Our target was an X8 domain-containing protein from the asterids, a group of flowering plants. The site on it combined helical surface with neighbouring loops, and the binder was a 93-residue helical minibinder.

Here is the target sequence: MANSSFYFLGFLVCLFVCSSCQASGKTWCVAQTAAPDDKLQAFLIATCERYNCKAIMPGGPCYQPANIHNHASYALDIAYRGTGVCNPDVGTPTITDPSFGSCHYP

And here is the starting binder: MEEEVREVMELLRSEKPEDPFEARFMLMGLYHLAVEAYRRRTGREPSEEQLERLRRAKEDIRREMRRLARDPNATFEEMERAVEAILRRRGLL

Co-folded model of the target and the binder:
Amino acid sequence: MANSSFYFLGFLVCLFVCSSCQASGKTWCVAQTAAPDDKLQAFLIATCERYNCKAIMPGGPCYQPANIHNHASYALDIAYRGTGVCNPDVGTPTITDPSFGSCHYP
Amino acid sequence: MEEEVREVMELLRSEKPEDPFEARFMLMGLYHLAVEAYRRRTGREPSEEQLERLRRAKEDIRREMRRLARDPNATFEEMERAVEAILRRRGLL
């Protein structure tokens, strides 16, 4: 249908949202939505022994919302930058920048 | 070092998470928060004696938090009291 390319333009209205994530080639690592809490907890403890987790501690820009999913997701991305590996057991790569507010995912 | 430890404990109380795991995780992070607070205030690294006290406290805190993790009824107040007792025993409060 000719309007398919027009709704392709409607799809392009998302450009101001999607273009940076499409163009960068950069990927982040985030927690899987269904990752079990106990695995996220174990990952978080182990990772923050090796890497600086100040950002997810009280007073840090990534502390809120204070829950295991948010904190482990950030830690997954720290480890991803440090090792090049997005832990497949609890993490998944994404091309969408997961940063929010003052919380910047490296 | 006592002032920095008190500052950290007050921060953890004011920002206390509702999730028991998060509470234990934050209390286990006290070593790093206290060292950061000391650096911020003084511009220097803590002494070897201060780091040794903090390290021993860190080991005791981790052990205690693992023990409390087995108790589904443990409250933040119980965790905090246990950590404070450790800190006093180690000369950090």

The target's helices offered hydrophobic side chains, including Leu44, Ile45 and Ile68, alongside polar Glu49 and His71. Its loops added Lys54, Met57, Pro58 and Tyr63. The binder met this surface mainly with its second helix, assisted by the first and third.

Keep in mind that all the structures and outcomes here were predicted by a model, and none was measured. Each variant was made from the best design so far, which we'll call the reference, and every mutation was in the binder.

## Variant 1: E22Q

We began in helix 2 with E22Q. The binder's Glu22 hydrogen-bonded to target His71 and to the backbone of target Ile68. Scoring the mutation suggested essentially unchanged binding, so the reference stayed.

Gln22 kept the bond to His71 and lost the one to Ile68. Apparently a neutral, polar side chain of similar length could stand in for the charged one.

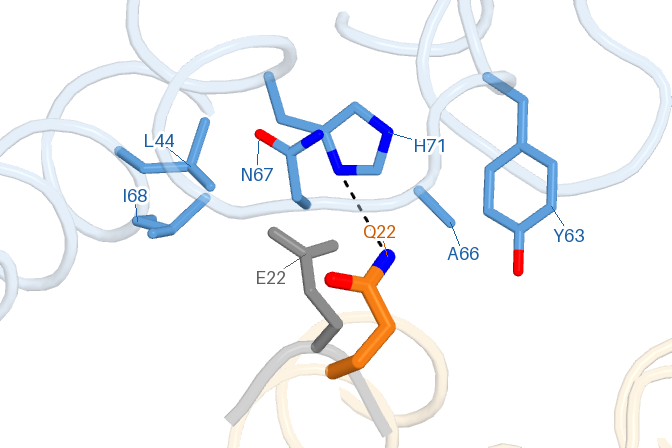
E22Q is shown near target Ile68 and His71, with the old side chain in gray, the new one in orange and target residues in blue. Only one of the repeated predictions is pictured each time, with dashes for its possible hydrogen bonds; only those that persist from model to model count as bonds in the text.

## Variant 2: K58N

K58N replaced a helix 3 lysine that formed a salt bridge with target Glu49. Per the model, binding moved neither up nor down to any real degree, and we kept the reference.

The shorter Asn58 made no lasting contact. The binder's Arg62 still paired with Glu49 and now packed against it too, which may have made the lysine dispensable.

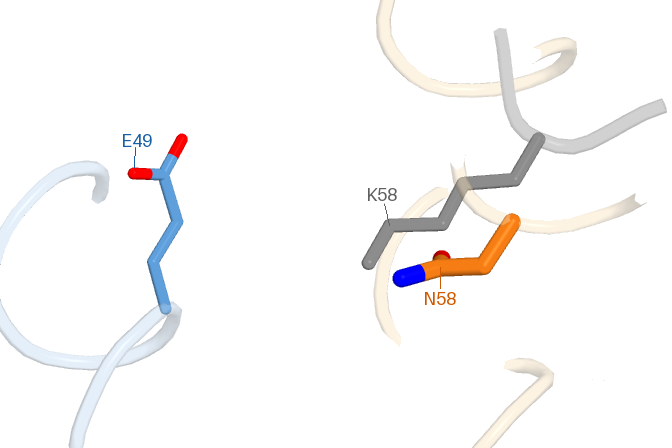
K58N is shown with target Glu49.

## Variant 3: E15R and F21I

Next came E15R with F21I. The binder's Glu15, in helix 1, lay against target Pro58 and Tyr63, with a backbone hydrogen bond to the latter. Its Phe21, in helix 2, nestled among target Gln41, Leu44, Ile45 and Ile68. The pair yielded a binder predicted to grip far less firmly than the reference.

The model could not place it reliably. Losing the aromatic ring from a hydrophobic patch was a plausible cause, but so was the charge reversal.

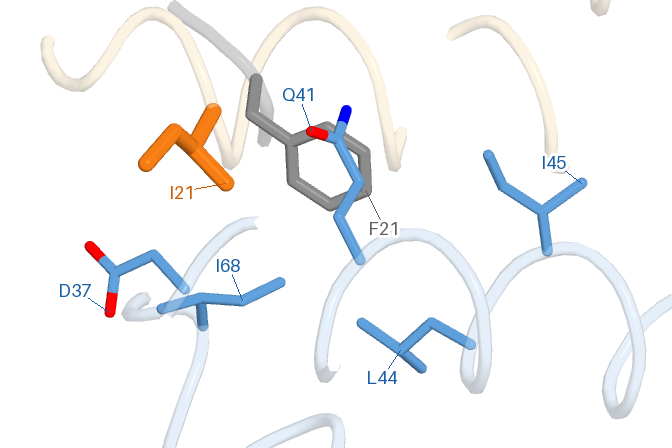
F21I is shown among target Gln41, Leu44, Ile45 and Ile68.

## Variant 4: E15V and F21Q

E15V and F21Q changed the same residues, the glutamate beside target Tyr63 and the ring against target Leu44 and Ile45. The binder bearing them was expected to engage the target much less tightly than the reference, and was set aside.

Again, no dependable arrangement emerged. Polar glutamine probably suited the greasy patch poorly, although we could not separate its effect from valine's.

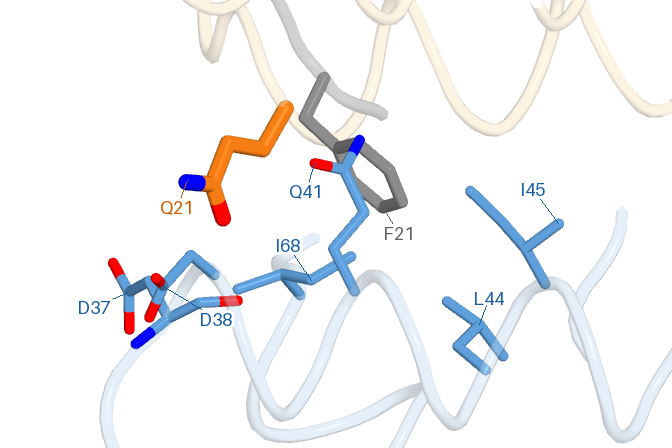
F21Q is shown with target Gln41, Leu44, Ile45 and Ile68.

## Variant 5: F25L

One turn further along helix 2, F25L replaced a ring that touched target Leu44, Cys48, Ile56 and Met57. Scoring it suggested poorer binding, so phenylalanine stayed.

Leu25 reached Leu44, Ile45 and Cys48 on the target's helix, but no longer Ile56 or Met57 in its loop. Contacts shifted elsewhere too, and binder Glu22 lost its bond to the backbone of target Ile68. Leucine seemed too small to span helix and loop.

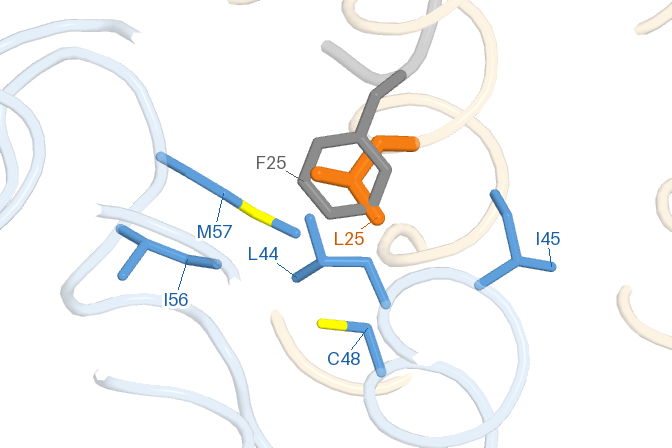
F25L is shown with target Leu44, Ile45, Cys48, Ile56 and Met57.

## Variant 6: L33D and R62M

L33D changed a helix 2 leucine resting on target Met57, while R62M changed the helix 3 arginine paired with target Glu49. Per the model, binding fell sharply, and the reference stood.

The complex was too uncertain for us to read its contacts. Putting a charge beside methionine and removing a salt bridge could each have been costly.

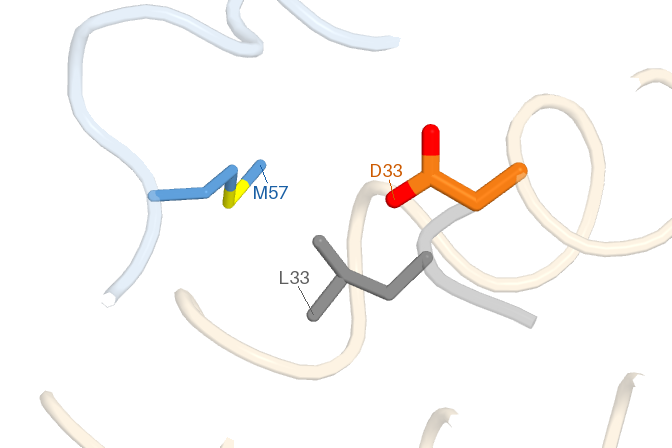
L33D is shown beside target Met57.

## Variant 7: E22W

E22W took us back to the glutamate that bonded to the target's His71 and Ile68 backbone. It yielded a binder predicted to hold on less firmly than the reference, and was dropped.

The model found no clear placement for it. Since glutamine had been tolerated, the likely trouble was tryptophan's bulk or its lack of a hydrogen-bond acceptor, more than the missing charge.

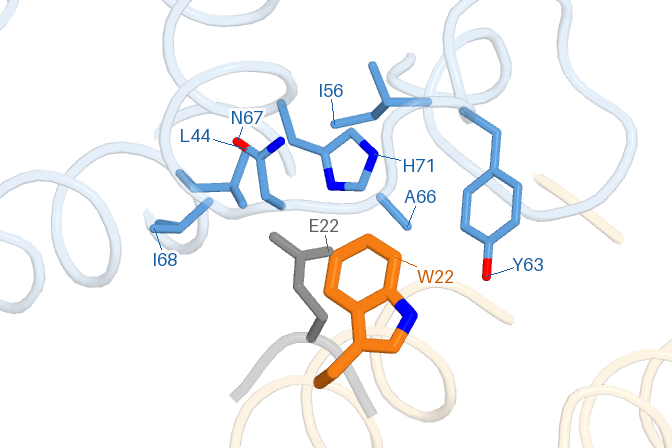
E22W is shown with target Tyr63, Ala66, Asn67, Ile68 and His71.

## Variant 8: M26A and H32Q

M26A and H32Q both fell in helix 2. The binder's Met26 pressed against target Met57, Pro58 and Tyr63, whereas its His32 had no stable partner. The binder bearing both mutations was predicted to engage the target far more tightly, and it became the reference.

Ala26 touched only target Pro58, and Gln32 hydrogen-bonded to the backbone of target Cys53. Binder Glu22 also gained contact with target Ala66. Perhaps the small alanine let the helix settle against the loop, or perhaps the new bond helped. This variant alone could not tell us.

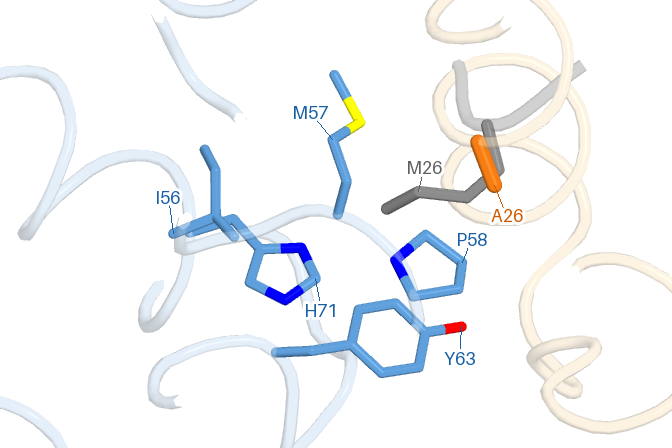
M26A is shown with target Met57, Pro58 and Tyr63.

## Variant 9: Q32S and T42H

Q32S shortened the glutamine bonded to the backbone of target Cys53, and T42H changed a helix 2 residue with no regular target contact. Scoring the pair suggested about the same binding, and neither was adopted.

Neither Ser32 nor His42 held on to the target. The glutamine's bond therefore looked dispensable, hinting that Ala26 mattered more in the preceding gain, though T42H clouded the comparison.

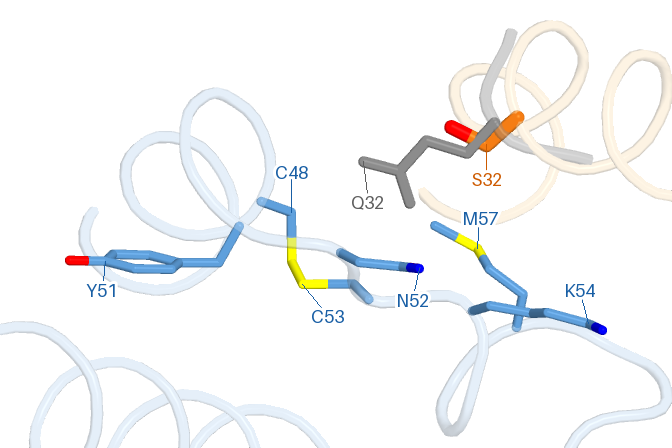
Q32S is shown with target Cys48, Tyr51, Asn52 and Cys53.

## Variant 10: A26M and L68F

A26M restored methionine where alanine touched target Pro58. With it came L68F, at a helix 3 leucine outside the binder's contact surface. Per the model, binding moved downward, so the reference was retained.

Met26 again touched target Met57, Pro58 and Tyr63, but binder Glu15 lost its backbone bond to Tyr63. Binder Phe68 made no lasting contact. Crowding by methionine was a reasonable, though unisolated, explanation. Notice that a side chain touching more of the target did not guarantee a better design.

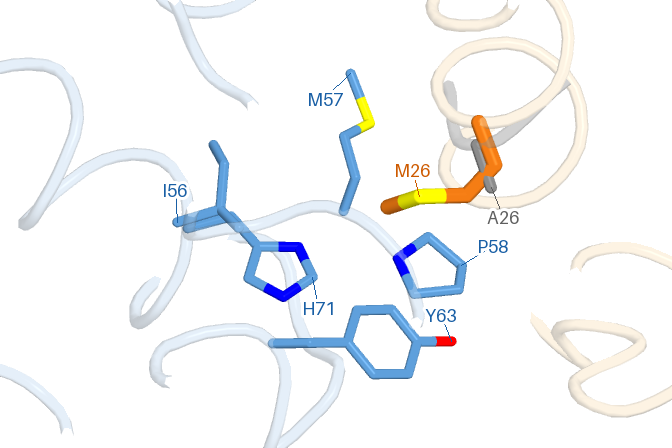
A26M is shown with target Met57, Pro58 and Tyr63.

## Variant 11: K16I and E22Y

K16I altered a binder loop lysine that only grazed target Tyr63. E22Y replaced the glutamate that now lay against target Ala66, Asn67 and His71 while bonding to His71 and the Ile68 backbone. Together they yielded a binder expected to grip far less firmly, and both were discarded.

No trustworthy complex emerged. Tyrosine may have posed the same problem as tryptophan, a large ring in a polar niche, but K16I could have contributed.

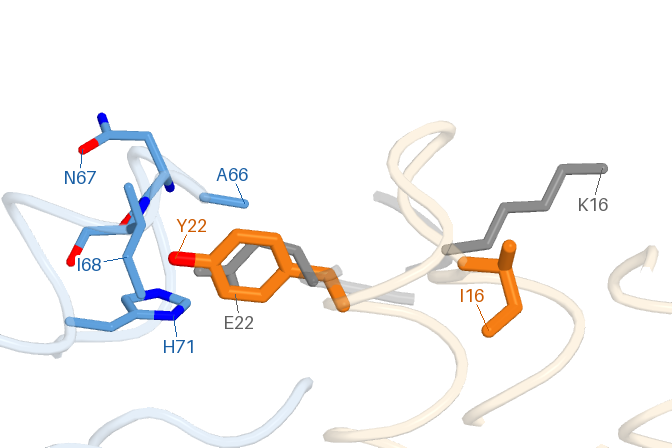
E22Y and K16I are shown with target Ala66, Asn67, Ile68 and His71.

## Variant 12: E78D

E78D shortened a helix 4 glutamate that had no persistent contact with the target. The binder bearing it was computed to engage about as tightly as the reference, which we kept.

Asp78 also stayed off the target, so a conservative change here presumably had little to disturb.

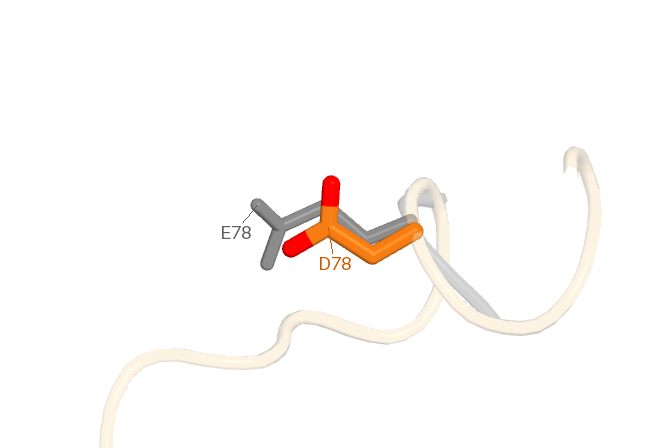
E78D is shown with no target residue close enough to draw.

## Variant 13: E18D and L68F

E18D, in the loop before helix 2, was paired with L68F in helix 3. Neither original residue had a steady partner on the target. Scoring the pair suggested better binding, and it became the reference.

Neither new side chain engaged the target. Binder Gln32 gained contact with target Met57 while binder Phe25 lost it, which did not clearly explain the improvement. Still, finding L68F in a favorable variant made methionine the likelier culprit in variant 10.

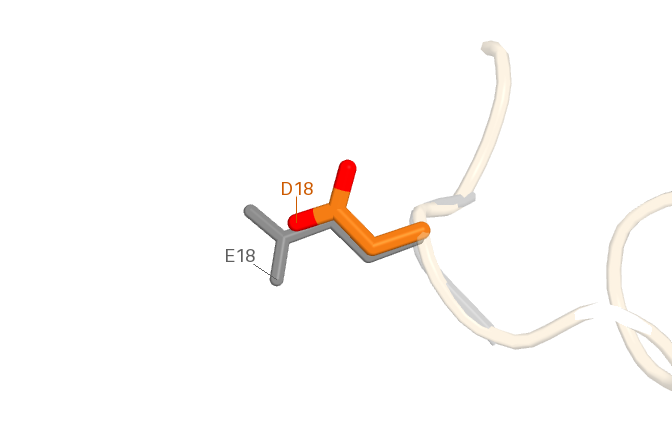
E18D is shown without target residues, as none lay near enough to draw.

## Variant 14: E15M

E15M replaced the helix 1 glutamate that touched target Pro58 and made a backbone hydrogen bond to target Tyr63. Per the model, binding declined, and glutamate stayed.

Met15 lay against both residues but lacked the hydrogen bond. Binder Leu11 also lost touch with target Gly59, and binder Glu59 came near the like-charged target Glu49. The hydrophobic contact apparently did not make up for those changes.

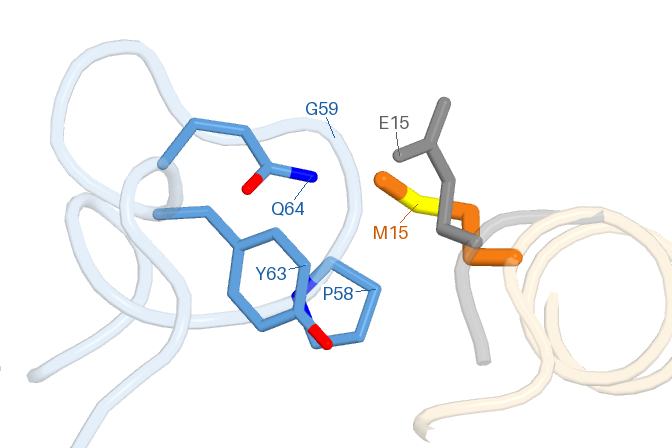
E15M is shown with target Pro58, Gly59, Tyr63 and Gln64.

## Variant 15: E22V

E22V put a short, branched side chain in place of the glutamate bonded to the target's His71 and Ile68 backbone. It yielded a binder with a weaker predicted grip than the reference, and was not kept.

Val22 still touched target Ala66 and Asn67, but could make neither hydrogen bond. Of the replacements tried here, only glutamine was seen to keep the His71 bond, and only glutamine was tolerated, suggesting that this bond mattered.

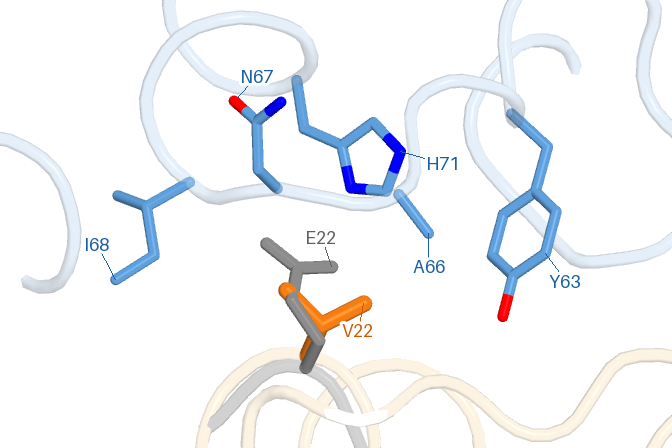
E22V is shown with target Ala66, Asn67, Ile68 and His71.

## Variant 16: L12I

L12I swapped a helix 1 leucine, which rested on target Pro58, for its isomer. The binder bearing it was predicted to engage more tightly, and became the reference.

Ile12 rested on the same proline, while binder Glu15 shifted its packing from target Pro58 to target Tyr63. The different branching may have seated the helix better, though the contacts offered little further explanation.

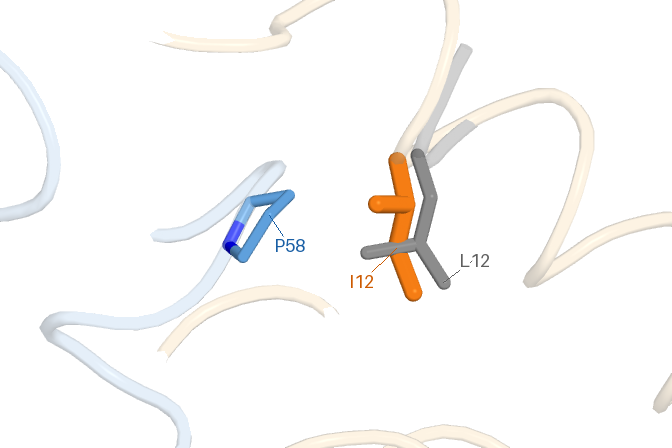
L12I is shown beside target Pro58.

## Variant 17: P20R and Q32E

P20R changed a proline early in helix 2 that had no stable target contact. Q32E changed a glutamine that by now bonded to the backbones of target Cys48, Tyr51 and Cys53 and touched target Asn52 and Met57. Scoring the pair suggested much poorer binding, and the reference stood.

Neither Arg20 nor Glu32 made lasting contact. Glutamate cannot donate hydrogen bonds as glutamine does, but serine had also lost contact without apparent cost. Likelier causes were a negative charge near backbone carbonyls, a disturbed helix start from P20R, or both.

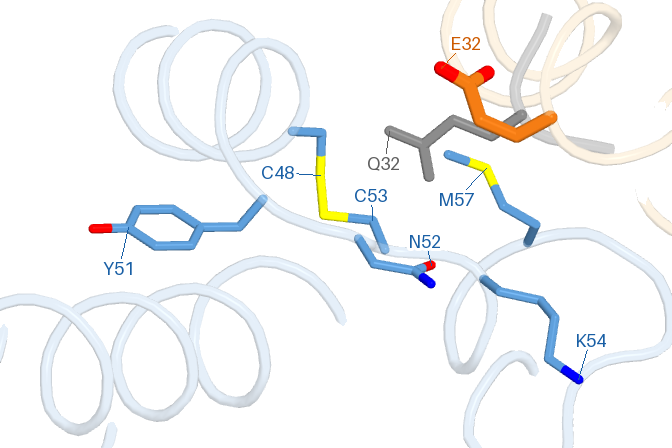
Q32E is shown with target Cys48, Tyr51, Asn52, Cys53 and Met57.

## The resulting design

The best design was variant 16, carrying L12I, E18D, M26A, H32Q and L68F. It was predicted to bind far better than the starting binder, with a confidently modelled interface.

Here is its sequence: MEEEVREVMELIRSEKPDDPFEARFALMGLYQLAVEAYRRRTGREPSEEQLERLRRAKEDIRREMRRFARDPNATFEEMERAVEAILRRRGLL

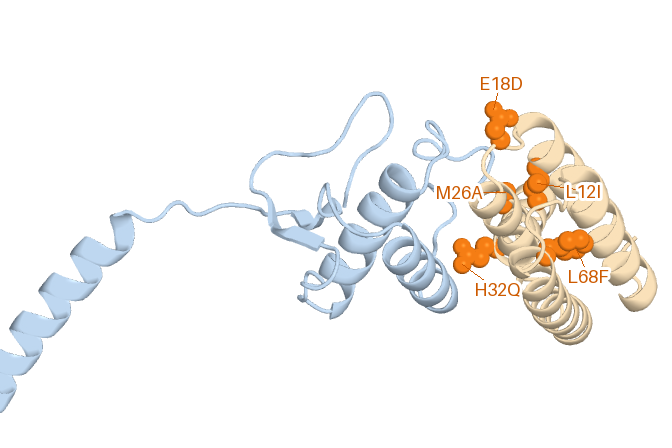
The whole final complex is shown with the target in pale blue, the binder in pale orange and the side chains that differ from the start as orange spheres.

So what did this target want? The predictions favored a hydrophobic centre on binder helix 2, with Phe21 and Phe25 covering the patch around target Leu44, and Met28 and Leu33 meeting target Ile45 and Met57, respectively. Of these, only Phe25 was tested alone. Against target Pro58, they favored isoleucine at binder position 12 and, probably, a small residue at 26.

Around that centre, they favored well-placed polar groups on the binder: glutamate at 15 beside target Tyr63, and glutamate or glutamine at 22 to reach target His71. A neutral polar residue suited position 32. Binder Glu36 and Arg62 retained salt bridges to target Lys54 and Glu49, while binder Lys58 appeared optional.

They argued against shrinking the binder's Phe25, putting methionine at 15, or placing aromatic or hydrophobic residues at 22. Less certainly, because those mutations came in pairs, they also argued against removing the ring at 21, restoring bulk at 26, and introducing negative charge at 32 or 33.